# Substitutions in an antibody Fv modelled against a phage gp6-like connector protein

The starting design is an antibody Fv set against a phage gp6-like head-tail connector protein from Eubacteriales.

Target sequence: MLKDIKILLNINDNSKDSILNIYIRKATTLIQNYLNNYNFKSDYIQANFKDAIIDIVVSAYNFKDNKNIKSKTQGARSITYADNTAFTITDSVANLLPMPYVKMY

Starting design: VH: EVQLVESGGGLVRPGRSLRLSCTVSGFTFSNYAMSWVRQAPGKGLEWISFIRHKGDRGTKEYAASVKGRFTISRDDSKNIAYLQMNSLKTEDTAVYYCTRDLALGYGSYGSSGFGVWGQGTTVTVSS VL: DIQMTQSPSSLSASVGDRVTITCRTSQDIYDELAWYQQKPGKAPKLLIFDASTLRTGVPSRFSGSGSGTVFTLTISSLQPEDFAAYYCQQYDDFPFTFGQGTRLEIK

Folding the sequences together gives this model.
Amino acid sequence: MLKDIKILLNINDNSKDSILNIYIRKATTLIQNYLNNYNFKSDYIQANFKDAIIDIVVSAYNFKDNKNIKSKTQGARSITYADNTAFTITDSVANLLPMPYVKMY
Amino acid sequence: EVQLVESGGGLVRPGRSLRLSCTVSGFTFSNYAMSWVRQAPGKGLEWISFIRHKGDRGTKEYAASVKGRFTISRDDSKNIAYLQMNSLKTEDTAVYYCTRDLALGYGSYGSSGFGVWGQGTTVTVSS
Amino acid sequence: DIQMTQSPSSLSASVGDRVTITCRTSQDIYDELAWYQQKPGKAPKLLIFDASTLRTGVPSRFSGSGSGTVFTLTISSLQPEDFAAYYCQQYDDFPFTFGQGTRLEIK
């Protein structure tokens, strides 16, 4: 999945591999907690839900990038869509996943 | 329980044909890509063929060593993958494993590694 | 074809040792690398995929690292059951290719 993440982010070298791997692990944990299903260990999630992981990582990386340059002509109006999307289960991400289990008290 | 069981191995002369079968159970076969991997006596592992899940029309790939002689196929209704081996050579002598890809076979990914292996079936090609 | 070179080809070690096996690739394969263990007379077993993701049920003494063209498998404290052959495999592009293997033997 690192290959597709780098294509989507237009990264052409290996300088970001370490940070992207950290983002992959964070996205995996987020999905695991969201699904709340003991059958879905982190290895199962990384093998089977790559499209969801990629979406979360790309969005989180772009959110960080927008945060670094947010004061320019892009303005608050142009970035309102992307704010608060870092490491969250958006509707588009949820559509790439099975239904989560509901926690019981 | 996820299981892969190979069958159809045996002793054959050079130039002859064999058909290997891989019978699968314990998962939705049509959702997964499958491979054949072989291992000659005392040698390392060699990937030889790959077939995608049904949603991709079963796109097939072959190693150069077998291309044009071997044909991979699948019957999703019977839960069987096949390897048709024609024009067998002594160099084809090996244990043949069928493998299931670790991941569901939709989207842009070809493989995530070979997560499930059968026990292997032995093919011996000698005069 | 993507060439996969493992080093060392064989290794003798003692129980409790830390062992590192290296896999070098002829081109960038990103993180699309798996590590397998094979005991004599048995099918290979997938230990690690995507360079560093440990399969459920594989002991935590196994770890993988690297990206691009250089990858490592590390066993932090060898156990008797770890004496086996080890293979790296790339799945970035067809044909999929394996390293030549590393035999890990008891000293």

Numbering is sequential along each chain, and binder residues are marked VH or VL. All structures and binding effects here are computed, and none is measured.

The Fv sits across two largely helical patches. CDR-L1 and CDR-L3 meet target M1 to K6, while CDR-L2 and CDR-H3 cover target K41 to I54. Each variant is compared with the parent sequence, the best design up to that point.

## 1. VH G107P and VL E32H

VH G107 in CDR-H3 grazes target D51, and VL E32 in CDR-L1 grazes target K3. Replacing both is predicted to diminish binding sharply. No reliable pose emerges; proline may restrict the loop, and histidine removes a negative charge near the lysine.

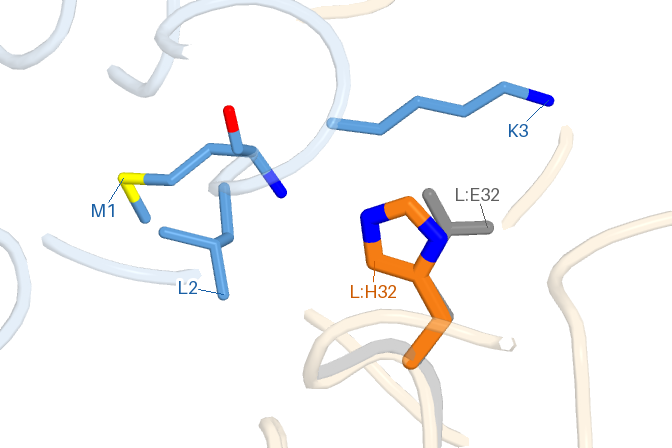
VL E32H overlaid on the parent pose near target M1, L2 and K3, with the old side chain gray, the new one orange and target residues blue. Throughout, dashed lines are the polar contacts of just the one model drawn; the text counts only contacts that most of the models share.

## 2. VH A103V and VH Y109W

In CDR-H3, VH A103 rests on target A47, while VH Y109 hydrogen-bonds to target D4 and D51 and lies against K50 and I54. The enlarged pair is predicted to diminish binding greatly. The placement becomes uncertain, perhaps through crowding or loss of the tyrosine hydroxyl.

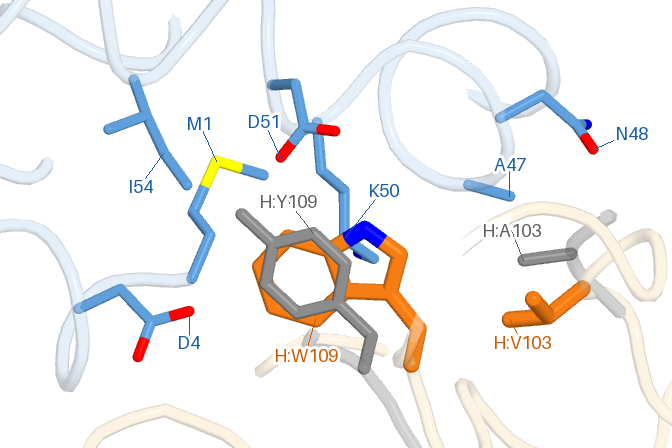
VH Y109W and A103V with target D4, A47, K50, D51 and I54.

## 3. VH L102Y and VL D92E

VH L102 contacts target A47, and VL D92 in CDR-L3 forms a salt bridge with target K3. Predicted binding falls steeply, with no dependable pose. Since glutamate preserves the charge, the bulky tyrosine is the likelier cause.

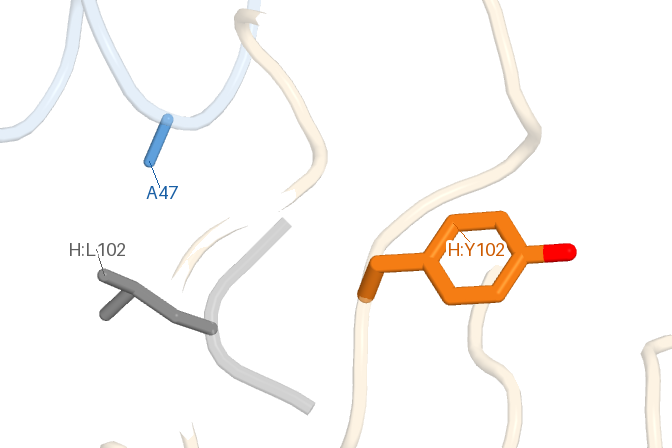
VH L102Y overlaid on the parent pose beside target A47.

## 4. VH L104P and VH G105A

VH L104 lies against target N48 and hydrogen-bonds to it through the backbone; VH G105 has no lasting contact. This variant is predicted to diminish binding severely and cannot be placed reliably. Proline lacks an amide hydrogen, and both substitutions restrict the backbone, possibly disrupting that bond.

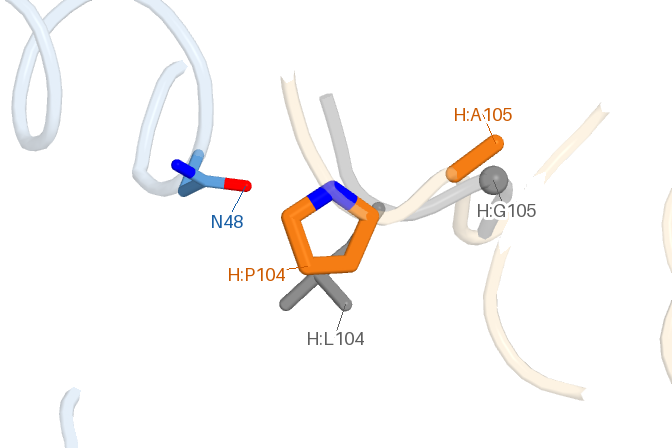
VH L104P and G105A overlaid on the parent pose near target N48.

## 5. VH L102T and VL F49M

VH L102 and the framework residue VL F49 both touch target A47, the latter also covering D43 and Q46. Together, the substitutions are predicted to diminish binding drastically. No clear pose remains, suggesting that a smaller polar residue and a flexible chain cover this helix poorly.

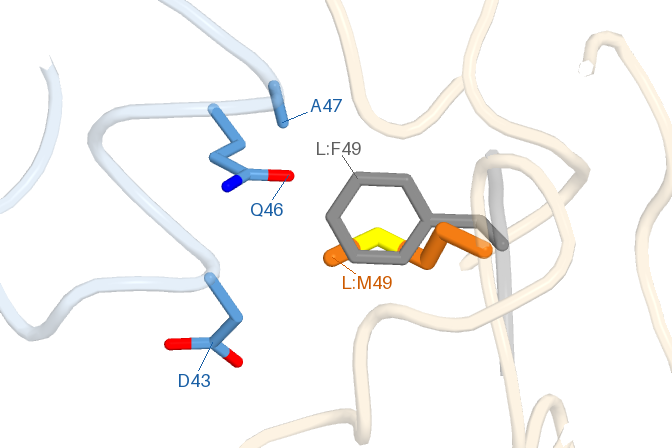
VL F49M overlaid on the parent pose with target D43, Q46 and A47.

## 6. VH Y106F and VL D31G

VH Y106 makes no steady contact, whereas VL D31 hydrogen-bonds to the backbone of target M1 and L2 and rests against L2. A large drop in binding is predicted. Neither new residue engages the target, and VL S67 loses its hydrogen bond to target D17, although VH S112 gains contact with target A47. The missing carboxylate, well suited to exposed backbone amides, probably matters most.

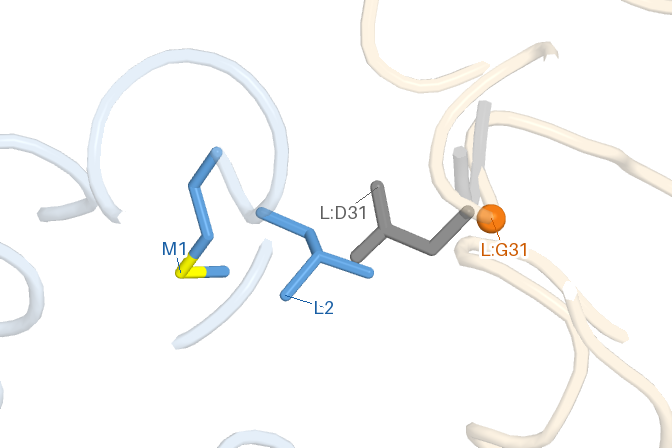
VL D31G beside target M1 and L2.

## 7. VH S108I and VH Y109L

VH S108 has no persistent contact, while VH Y109 bonds to target D4 and D51. Making both aliphatic is predicted to diminish binding sharply. VH I108 only brushes those aspartates, and VH L109 loses contact. Neither side chain can donate a hydrogen bond, which may explain the loss.

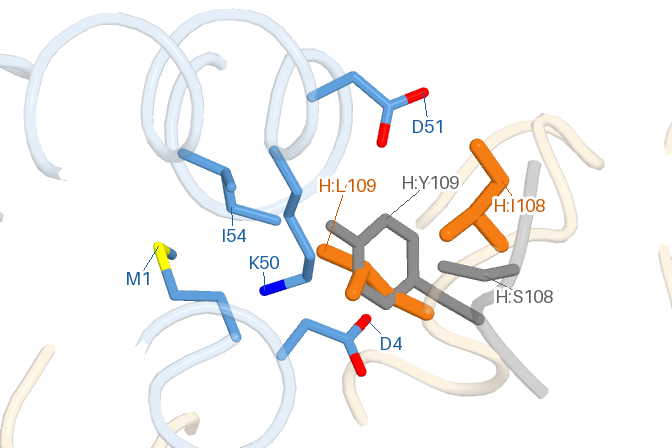
VH Y109L and S108I with target D4, K50, D51 and I54.

## 8. VL T56W and VL D92N

VL T56 in CDR-L2 touches target K41 and bonds to D43 through both backbone and side chain; VL D92 pairs with target K3. Modelled binding is greatly diminished, and the pose is unresolved. Losing either the hydroxyl or the charge could be responsible.

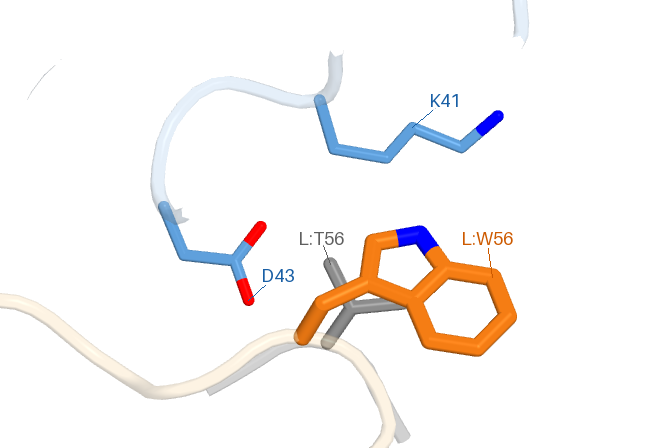
VL T56W overlaid on the parent pose near target K41 and D43.

## 9. VL R55I and VL D92E

VL R55 in CDR-L2 and VL D92 form salt bridges with target D43 and K3, respectively. The combination is predicted to boost binding and becomes the parent sequence. VL E92 keeps its bridge, while VL I55 only skims target D43. These contacts do not explain the gain, but glutamate's acceptance here adds suspicion to VH L102Y in variant 3.

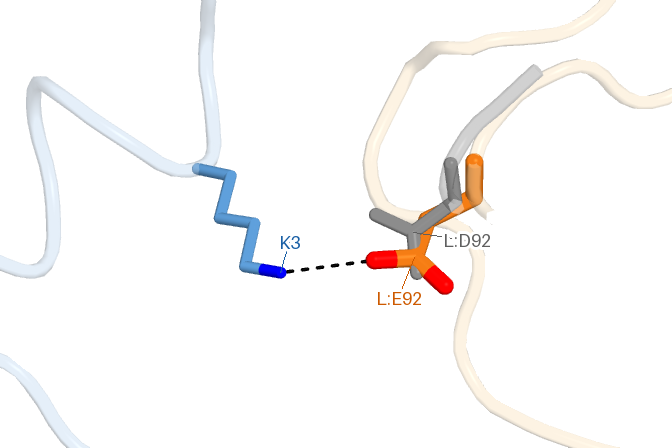
VL D92E beside target K3.

## 10. VH G107Y and VL I55Y

VH G107 now has no steady contact, and VL I55 grazes target D43. Two tyrosines here are predicted to diminish binding. VH Y107 reaches target F49 and P98, while VL Y55 stays marginal. VH S112 gains packing and a hydrogen bond with target A47 as VH A103 loses that residue, so a loop shift may offset the added contacts.

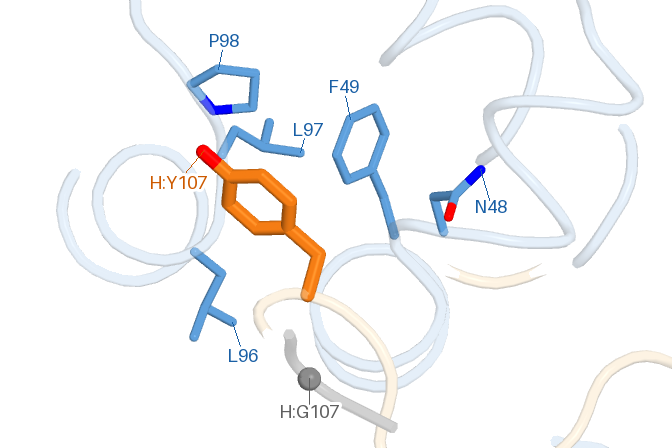
VH G107Y near target N48, F49 and P98, with the parent overlaid on the variant's pose.

## 11. VL Y30W and VL F49W

VL Y30 in CDR-L1 lies on target L2 and K3, and VL F49 on target D43, Q46 and A47. The double tryptophan is predicted to diminish binding severely. It yields no trustworthy pose, perhaps because at least one site cannot fit the larger ring.

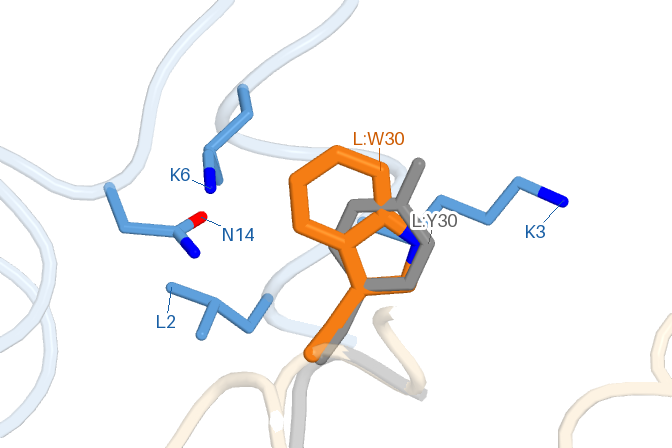
VL Y30W overlaid on the parent pose with target L2, K3, K6 and N14.

## 12. VL D28E and VL D31Y

VL D28 lightly touches target K6 and N14, while VL D31 bonds to the target's first two residues. Predicted binding drops steeply, leaving the placement uncertain. As in variant 6, removal of the VL D31 carboxylate is a plausible cause.

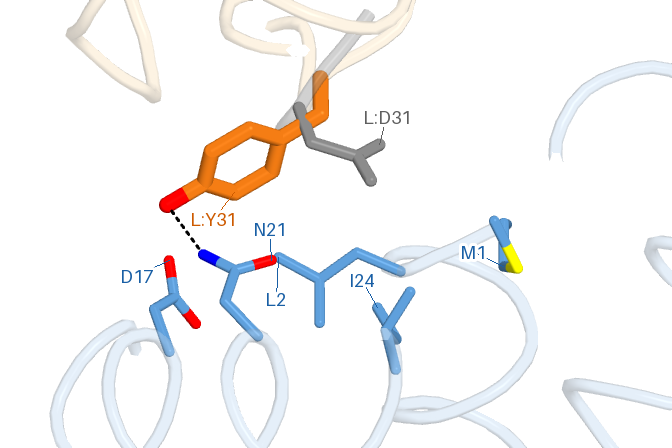
VL D31Y with target M1, L2, D17, N21 and I24.

## 13. VH L104P and VL I55R

VH L104 supplies the backbone bond to target N48, and VL I55 sits at the edge of target D43. Proline with the restored arginine is predicted to diminish binding greatly. No pose is secure, echoing variant 4 and pointing to proline, although the reversion may contribute.

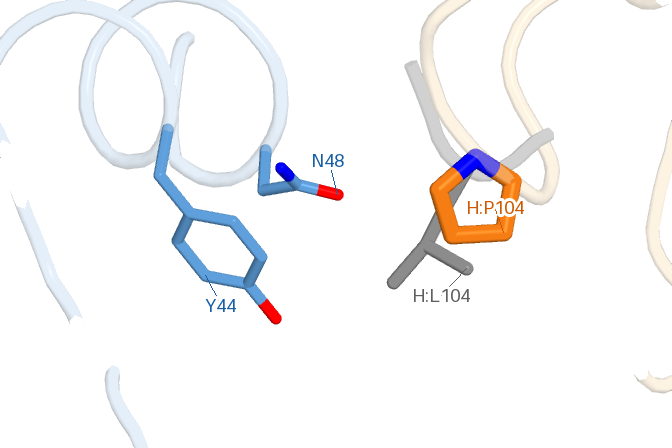
VH L104P near target Y44 and N48.

## 14. VL D31L and VL T53Q

VL D31 engages target M1 and L2; VL T53 in CDR-L2 contacts target D43 and Q46, hydrogen-bonding to the latter. Binding is predicted to diminish drastically, with no convincing pose. Leucine cannot accept the backbone hydrogen bonds, and glutamine may be too long.

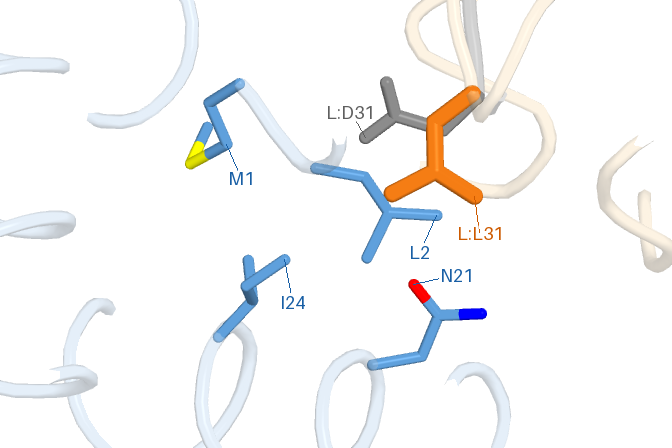
VL D31L overlaid on the parent pose with target M1, L2, N21 and I24.

## 15. VH G107R and VL T53V

VH G107 lacks a stable contact, while VL T53 touches target D43 and bonds to Q46. This pair is predicted to boost binding and is carried forward as the parent sequence. VH R107 settles against target N48 and F49, and VL V53 retains threonine's packing without its hydrogen bond. Arginine's flexible chain may fit better than the tyrosine of variant 10, but neither substitution is tested alone.

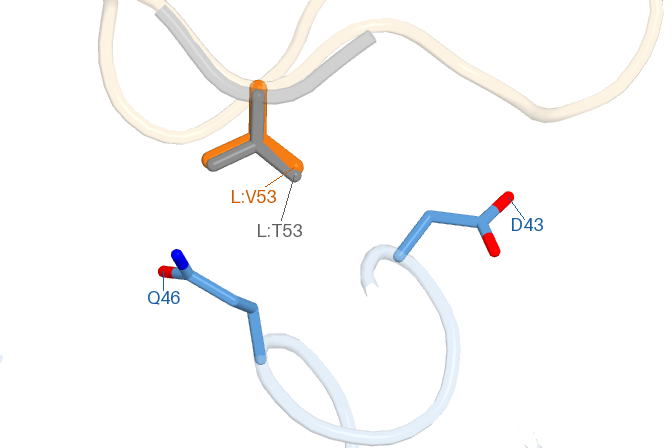
VL T53V with target D43 and Q46.

## 16. VH S112P and VL Y30F

VH S112 in CDR-H3 brushes target A47 and K50, and VL Y30 covers target L2, K3 and K6. The variant is predicted to diminish binding sharply. VL F30 loses target K6, and VH P112 only grazes target K50. VH L104 and R107 also lose their packing on the target, suggesting that proline distorts CDR-H3.

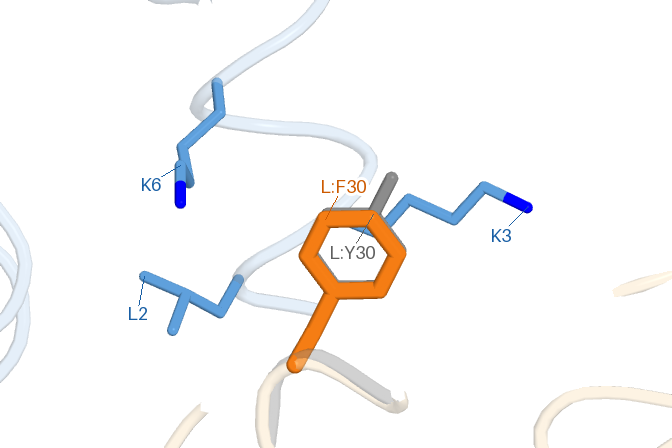
VL Y30F with target L2, K3 and K6.

## The resulting design and what the predictions favor

Variant 15 is the best overall, combining VH G107R with VL T53V, R55I and D92E. Its interface is confidently modelled, and it is predicted to bind far better than the starting design.

Final design: VH: EVQLVESGGGLVRPGRSLRLSCTVSGFTFSNYAMSWVRQAPGKGLEWISFIRHKGDRGTKEYAASVKGRFTISRDDSKNIAYLQMNSLKTEDTAVYYCTRDLALGYRSYGSSGFGVWGQGTTVTVSS VL: DIQMTQSPSSLSASVGDRVTITCRTSQDIYDELAWYQQKPGKAPKLLIFDASVLITGVPSRFSGSGSGTVFTLTISSLQPEDFAAYYCQQYEDFPFTFGQGTRLEIK

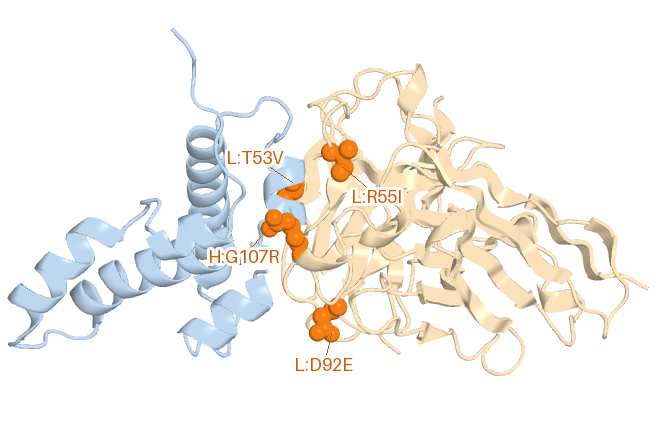
The whole final complex, with the target pale blue, the binder pale orange and side chains differing from the start as orange spheres.

Because substitutions come in pairs, preferences at single positions remain inferences. At the target's N-terminus, the predictions favor aspartate at VL 31 for the M1 and L2 backbone, tyrosine at VL 30 over L2, K3 and K6, and an acid at VL 92 opposite K3. VL S67 adds a hydrogen bond to target D17.

Around target D43 to K50, they favor close nonpolar packing by VH L102, VH A103, VL F49 and VL V53. Polar support comes from VL T56 at target D43, VL D50 at target K50 and the VH L104 backbone at target N48, with VH R107 extending coverage to target F49. The VL R55 salt bridge appears dispensable. VH Y109 is no longer a steady contact, although both variants replacing it fare poorly.

The predictions argue against proline in CDR-H3, larger aromatic rings at the existing packing sites, and any of the tested replacements for VL D31.